# Fitting a minibinder to a bacterial HEPN domain

A tryptophan on one of the target's helices offers its broad ring to an approaching binder, with other hydrophobic side chains and several charged ones nearby. The target is a bacterial HEPN domain-containing protein, and its partner here is a helical minibinder of 94 residues.

Target sequence: MIDKDSNIDVEKIVKHWIDTSEEDFKTMLSLFESKSYNWALFLGHISVEKLLKALYVKIHSEHAPFTHNLYRLAEYCNVELTDEKSDWLDKVTSFNLNVRYDDYKNEFYNQCTLEFTKYWIEKIKLLRIWISQML

Starting binder: SEEERAARLAALARELRELYEEMRARSPEAAEKARRMLERMGYSMGDSTREGLAQGLMAMLVILYTDIQQNPGDEEAIELRRKARALLLRVLAQ

All structures and effects below come from computation, and none has been confirmed by experiment. Each trial mutates the parent sequence, meaning the best binder so far, and is judged against it.

At the start, binder M37, M41, Q55, M58 and V62 surround that tryptophan, target W39. Binder Y65 lies against target F42, L43 and I46, while binder R85 forms salt bridges with target E23 and D24.

## The flanks of the interface

Trial 1 makes L89K in binder helix 4, where the leucine only grazes target T27. Following this mutation, the target is predicted to be bound less well, so the leucine stays. The lysine reaches toward target E23 without forming a salt bridge, and binder Y65 loses contact with target D24. The long, charged side chain may unsettle the neighboring packing.

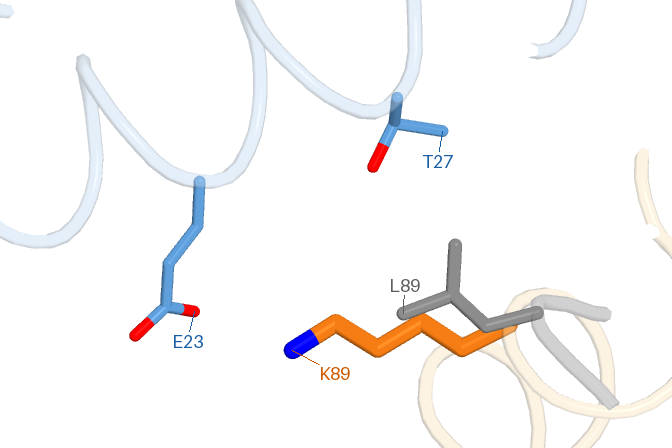
L89K near target E23 and T27, with the old side chain gray, the new one orange and target residues blue. Here and below, any dashes link polar atoms that lie close in one sampled model; the discussion ignores those that don't recur across predictions.

Trial 2 makes Q70D at a binder loop position with no steady target contact. The mutation appears to help predicted binding and joins the parent sequence. The aspartate forms a salt bridge with target K50, hydrogen-bonds to target H16 and packs against target W17. Binder T66 also gains contacts with target F42 and H68. A short acidic side chain probably anchors the loop by pairing with the lysine.

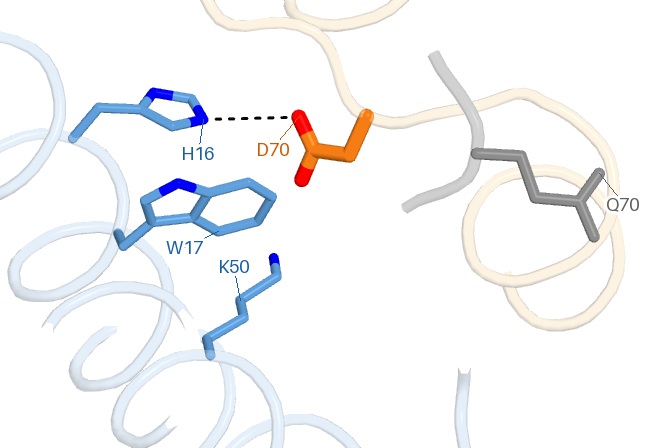
Q70D with target H16, W17 and K50, the old binder laid onto the new pose.

Trial 3 makes R40E in binder helix 2, where the arginine hydrogen-bonds to the backbone of target R100 and shares a backbone-to-backbone bond with target Y104. With this mutation included, the binder is expected to track the parent closely, and the change is not kept. The glutamate makes no steady contact, suggesting that those bonds contribute little.

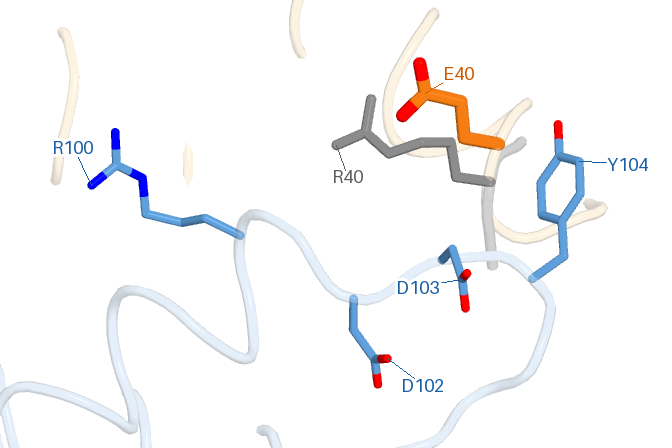
R40E beside target R100, D102, D103 and Y104.

## The central helix and its neighbors

Trial 4 combines M58Y and Y65M in binder helix 3. The methionine packs against target L31, W39 and L43; the tyrosine touches target F42, L43 and I46 and hydrogen-bonds to target D24. Predicted binding deteriorates sharply, and both mutations are discarded. No reliable pose emerges, so new contacts cannot be read. Reshaping two central side chains may spoil the fit, but this trial cannot divide the blame.

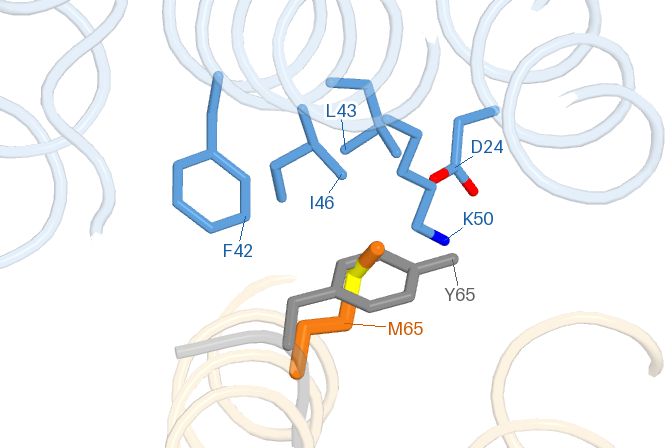
Y65M with target D24, F42, L43, I46 and K50.

Trial 5 pairs I78V with L88F in binder helix 4. The isoleucine rests on target H16, and the leucine brushes target T27 and L31. As a result of the pair, much predicted affinity is lost, and neither is kept. The valine no longer reaches H16, while the phenylalanine packs on L31 and binder M58 loses that contact. Either the shortened side chain or crowding by the ring could be responsible.

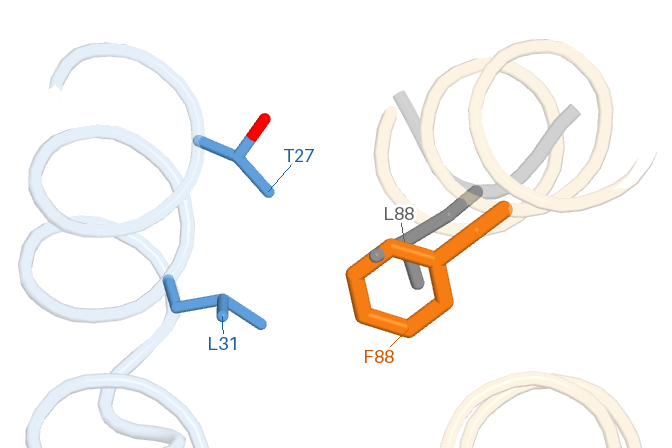
L88F beside target T27 and L31.

Trial 6 makes Q69D in the binder loop, where the glutamine packs against target F66. The target is now predicted to be bound better, and D69 enters the parent sequence. The aspartate keeps the F66 contact, while binder D70 loses a hydrogen bond to target H16. These contacts do not explain the gain.

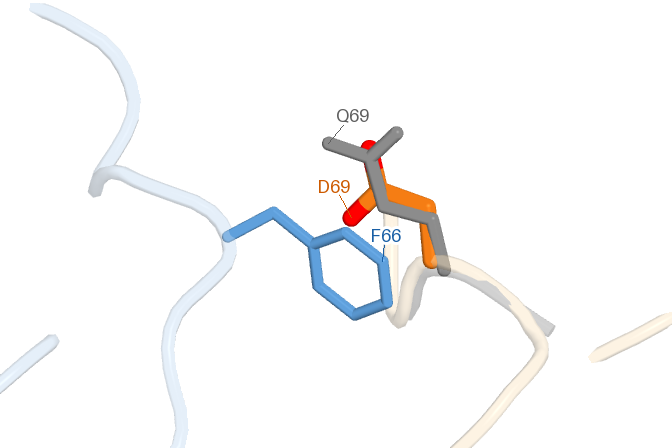
Q69D next to target F66.

Trial 7 makes Y65F, removing the binder hydroxyl that bonds to target D24 from a ring lying on target F42, L43 and I46. The mutation looks neutral for predicted binding, so tyrosine remains. The phenylalanine still packs against D24, F42 and I46, which suggests that the ring matters more than the hydrogen bond.

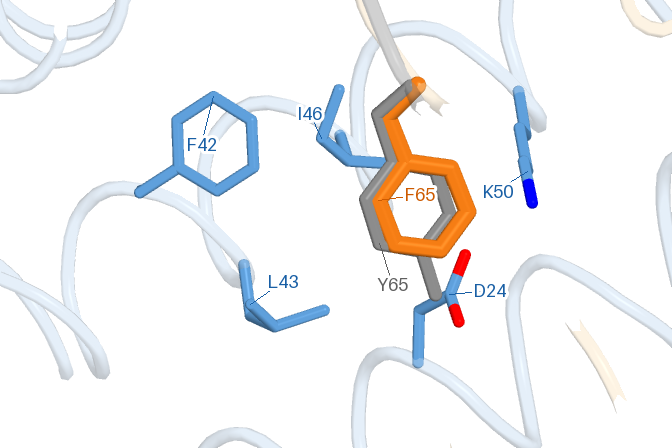
Y65F among target D24, F42, L43, I46 and K50.

## The loop and the rim

Trial 8 makes I68T at a binder loop residue that only skims target F66. As long as it carries this mutation, the binder is expected to underperform the parent, so isoleucine stays. The threonine touches F66 just as lightly, but binder M37 and I78 lose target contacts. The effect seems indirect: the larger, nonpolar isoleucine may support the binder's own shape.

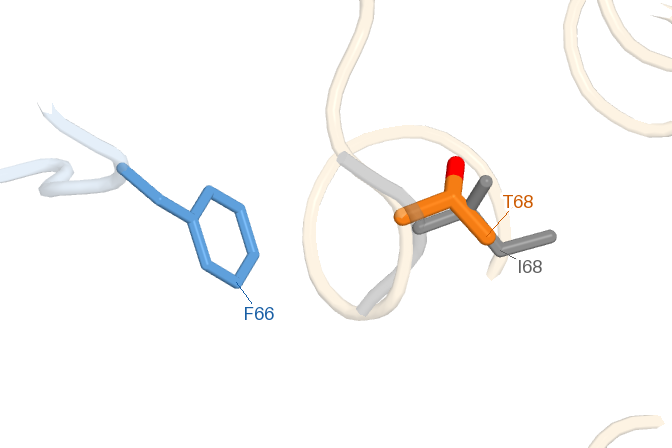
I68T near target F66.

Trial 9 makes R40G, removing the binder side chain that bonds to the backbone of target R100 and packs on target D103. Predicted binding remains comparable, and the parent is unchanged. The glycine barely reaches D103, while binder N71 gains contacts with target W17 and A64. Again the arginine appears dispensable.

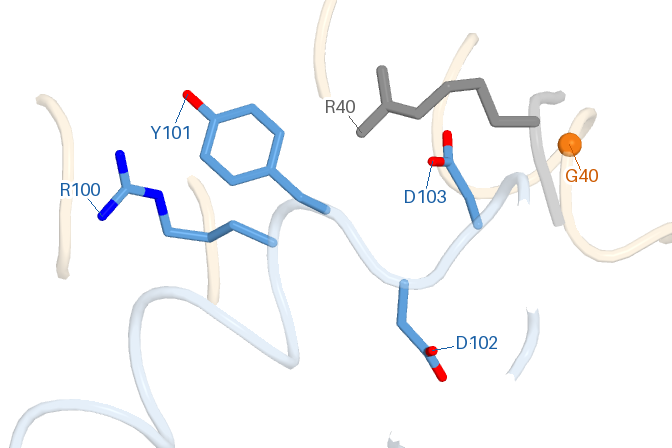
R40G alongside target R100, Y101, D102 and D103.

Trial 10 combines R26Y in binder helix 1 with A54K in helix 3; neither original residue steadily touches the target. Predicted affinity is gained, and both mutations are carried forward. The lysine packs against and hydrogen-bonds to target S36, and binder L88 and L92 gain contacts with target L31 and S30, respectively. The tyrosine stays off the interface. The lysine's reach offers a plausible explanation, but neither mutation is tested alone.

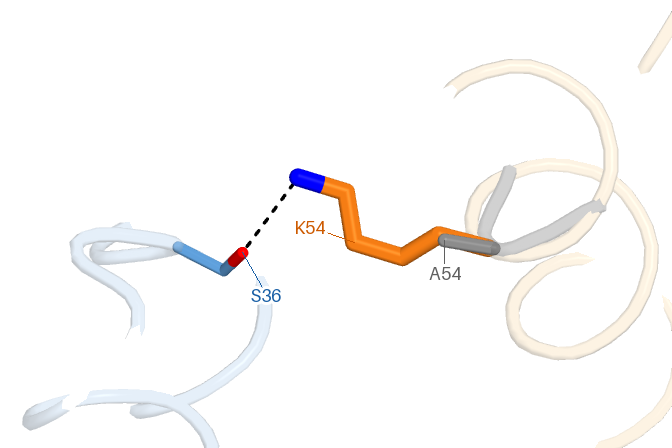
A54K beside target S36.

## The aromatic patch and its surroundings

Trial 11 combines M58V and V62I in binder helix 3. The methionine covers target L31 and W39, and the valine packs on target W39, F42 and R100. Following these mutations, the target is predicted to be bound far less well, and both are dropped. V58 only skims the surface, I62 trades R100 for L31, and binder K54 and Q55 lose their hydrogen bonds to the target. Moving bulk from one position to the other probably shifts how the helix sits.

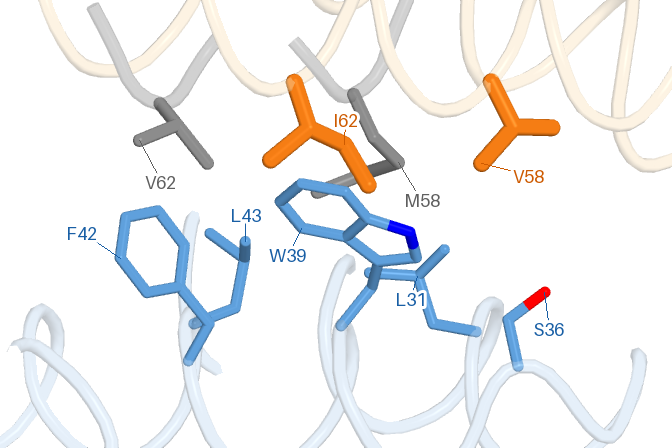
V62I and M58V with target L31, S36, W39, F42 and L43, the old binder laid onto the new pose.

Trial 12 makes M58Y alone, replacing the binder methionine that spans target L31 and W39. This seems to hurt predicted binding, and methionine is retained. The tyrosine keeps W39 and hydrogen-bonds to target S36, but gives up L31, while binder M37 leaves W39. Flexible methionine apparently fills this space better than a rigid ring does.

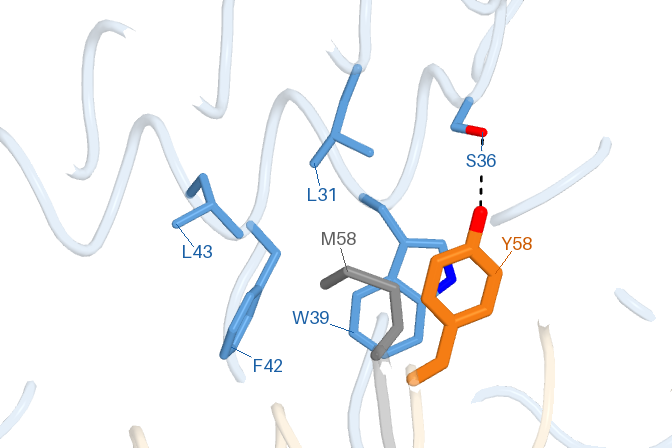
M58Y among target L31, S36, W39, F42 and L43.

Trial 13 makes T66L in binder helix 3, where the threonine packs on target F42, H68 and R100 and its backbone bonds to H68. The binder is expected to match the parent, so threonine stays. Leucine exchanges R100 for target N96 and preserves the other contacts. The backbone bond needs no particular side chain, which may explain the tolerance.

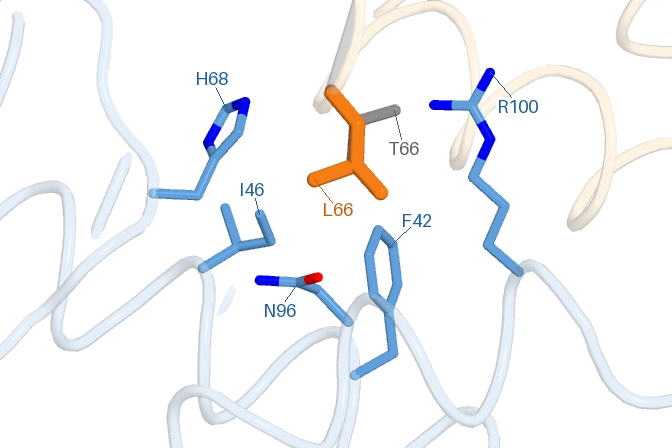
T66L with target F42, I46, H68, N96 and R100.

Trial 14 makes I68P, replacing the binder loop isoleucine that brushes target F66. Predicted binding deteriorates greatly, and the mutation is discarded. Proline makes no steady contact, and binder D70, N71 and P72 lose contacts with target H16, H63 and I13, respectively. As with threonine, the cost appears elsewhere; here proline's restricted backbone probably distorts the loop as well.

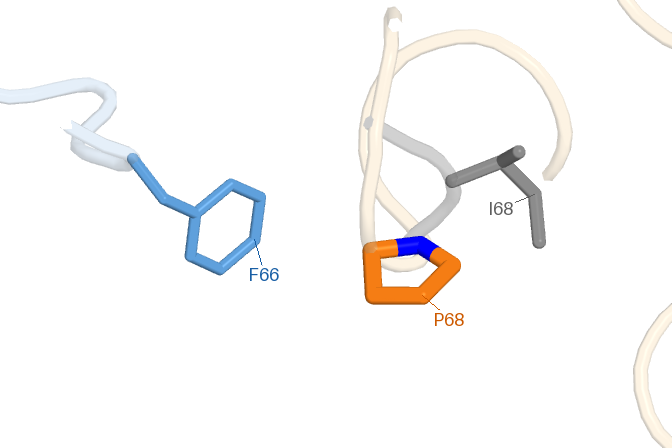
I68P near target F66.

Trial 15 makes R40Q at the binder residue that bonds to the backbones of target R100 and Y104. Predicted affinity is essentially neither gained nor lost, and arginine remains. Glutamine finds no steady partner. Like glutamate and glycine, it suggests that this position asks little of its side chain.

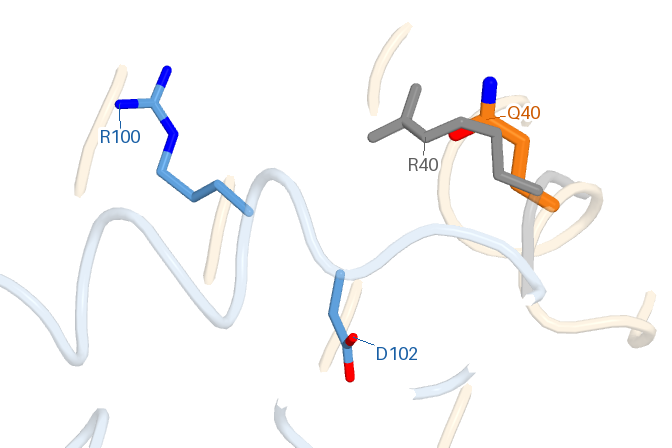
R40Q near target R100 and D102.

Trial 16 makes P72L in the binder loop, where the proline rests on target I13, H16 and H63. The target is predicted to be bound about as well as before, so proline stays. Leucine keeps I13 and H16 and swaps H63 for target K12, apparently an even exchange of nonpolar packing.

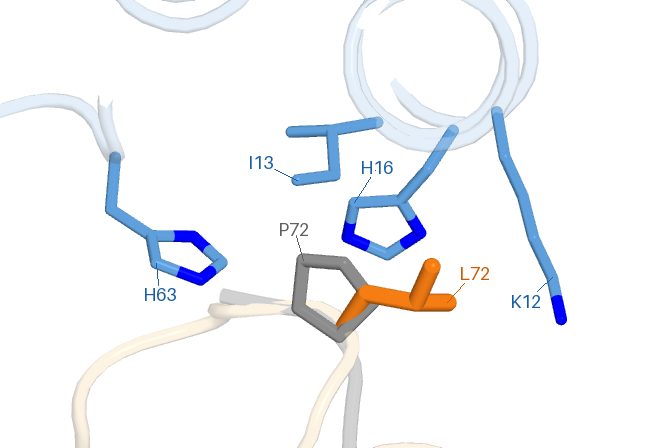
P72L with target K12, I13, H16 and H63.

Trial 17 makes Q55R in binder helix 3, where the glutamine packs on and hydrogen-bonds to target W39. The mutation appears neutral for predicted binding and is not adopted. The arginine makes no steady contact, while binder R40 and M41 gain contacts with target D103 and D102, respectively. These may compensate, or the original bond may be worth little.

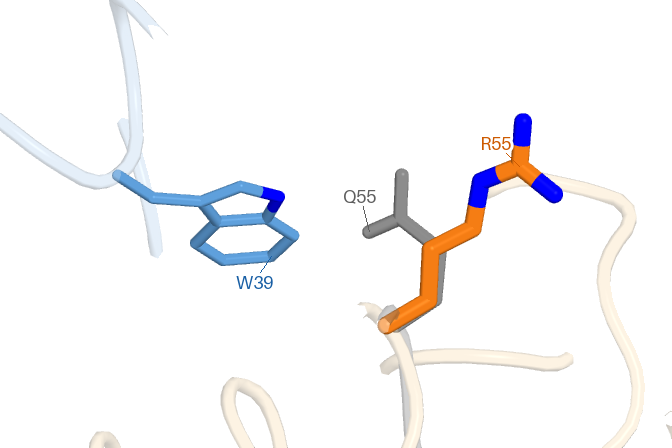
Q55R beside target W39.

## What this target wants from a binder

The best design is that of trial 10, carrying R26Y, A54K, Q69D and Q70D. Its interface is modelled with confidence, and its predicted binding is far better than that of the starting design.

Final binder: SEEERAARLAALARELRELYEEMRAYSPEAAEKARRMLERMGYSMGDSTREGLKQGLMAMLVILYTDIDDNPGDEEAIELRRKARALLLRVLAQ

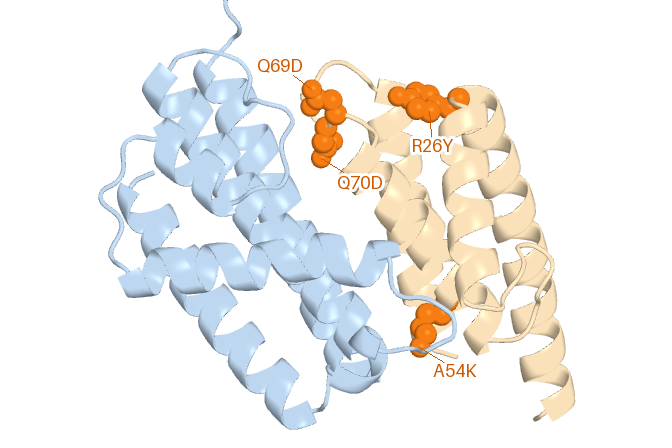
The final complex, with the target pale blue, the binder pale orange and the side chains that differ from the start as orange spheres.

The predictions favor a closely fitted hydrophobic center on target L31, W39, F42 and I46. The binder supplies it with flexible methionine at 58, compact valine at 62 and an aromatic ring, tyrosine or phenylalanine, at 65.

Around that center, they favor aspartates at binder positions 69 and 70, the latter paired with target K50, and isoleucine at 68. Binder K54 reaching target S36 is favored in combination with Y26. Binder R85 still pairs with target E23 and D24, though its contribution is untested. Binder positions 40, 55, 66 and 72 tolerate the replacements tried.

In the binder, the predictions argue against tyrosine at 58, threonine or proline at 68, and lysine at 89. They strongly disfavor the pairs M58Y with Y65M, M58V with V62I, and I78V with L88F.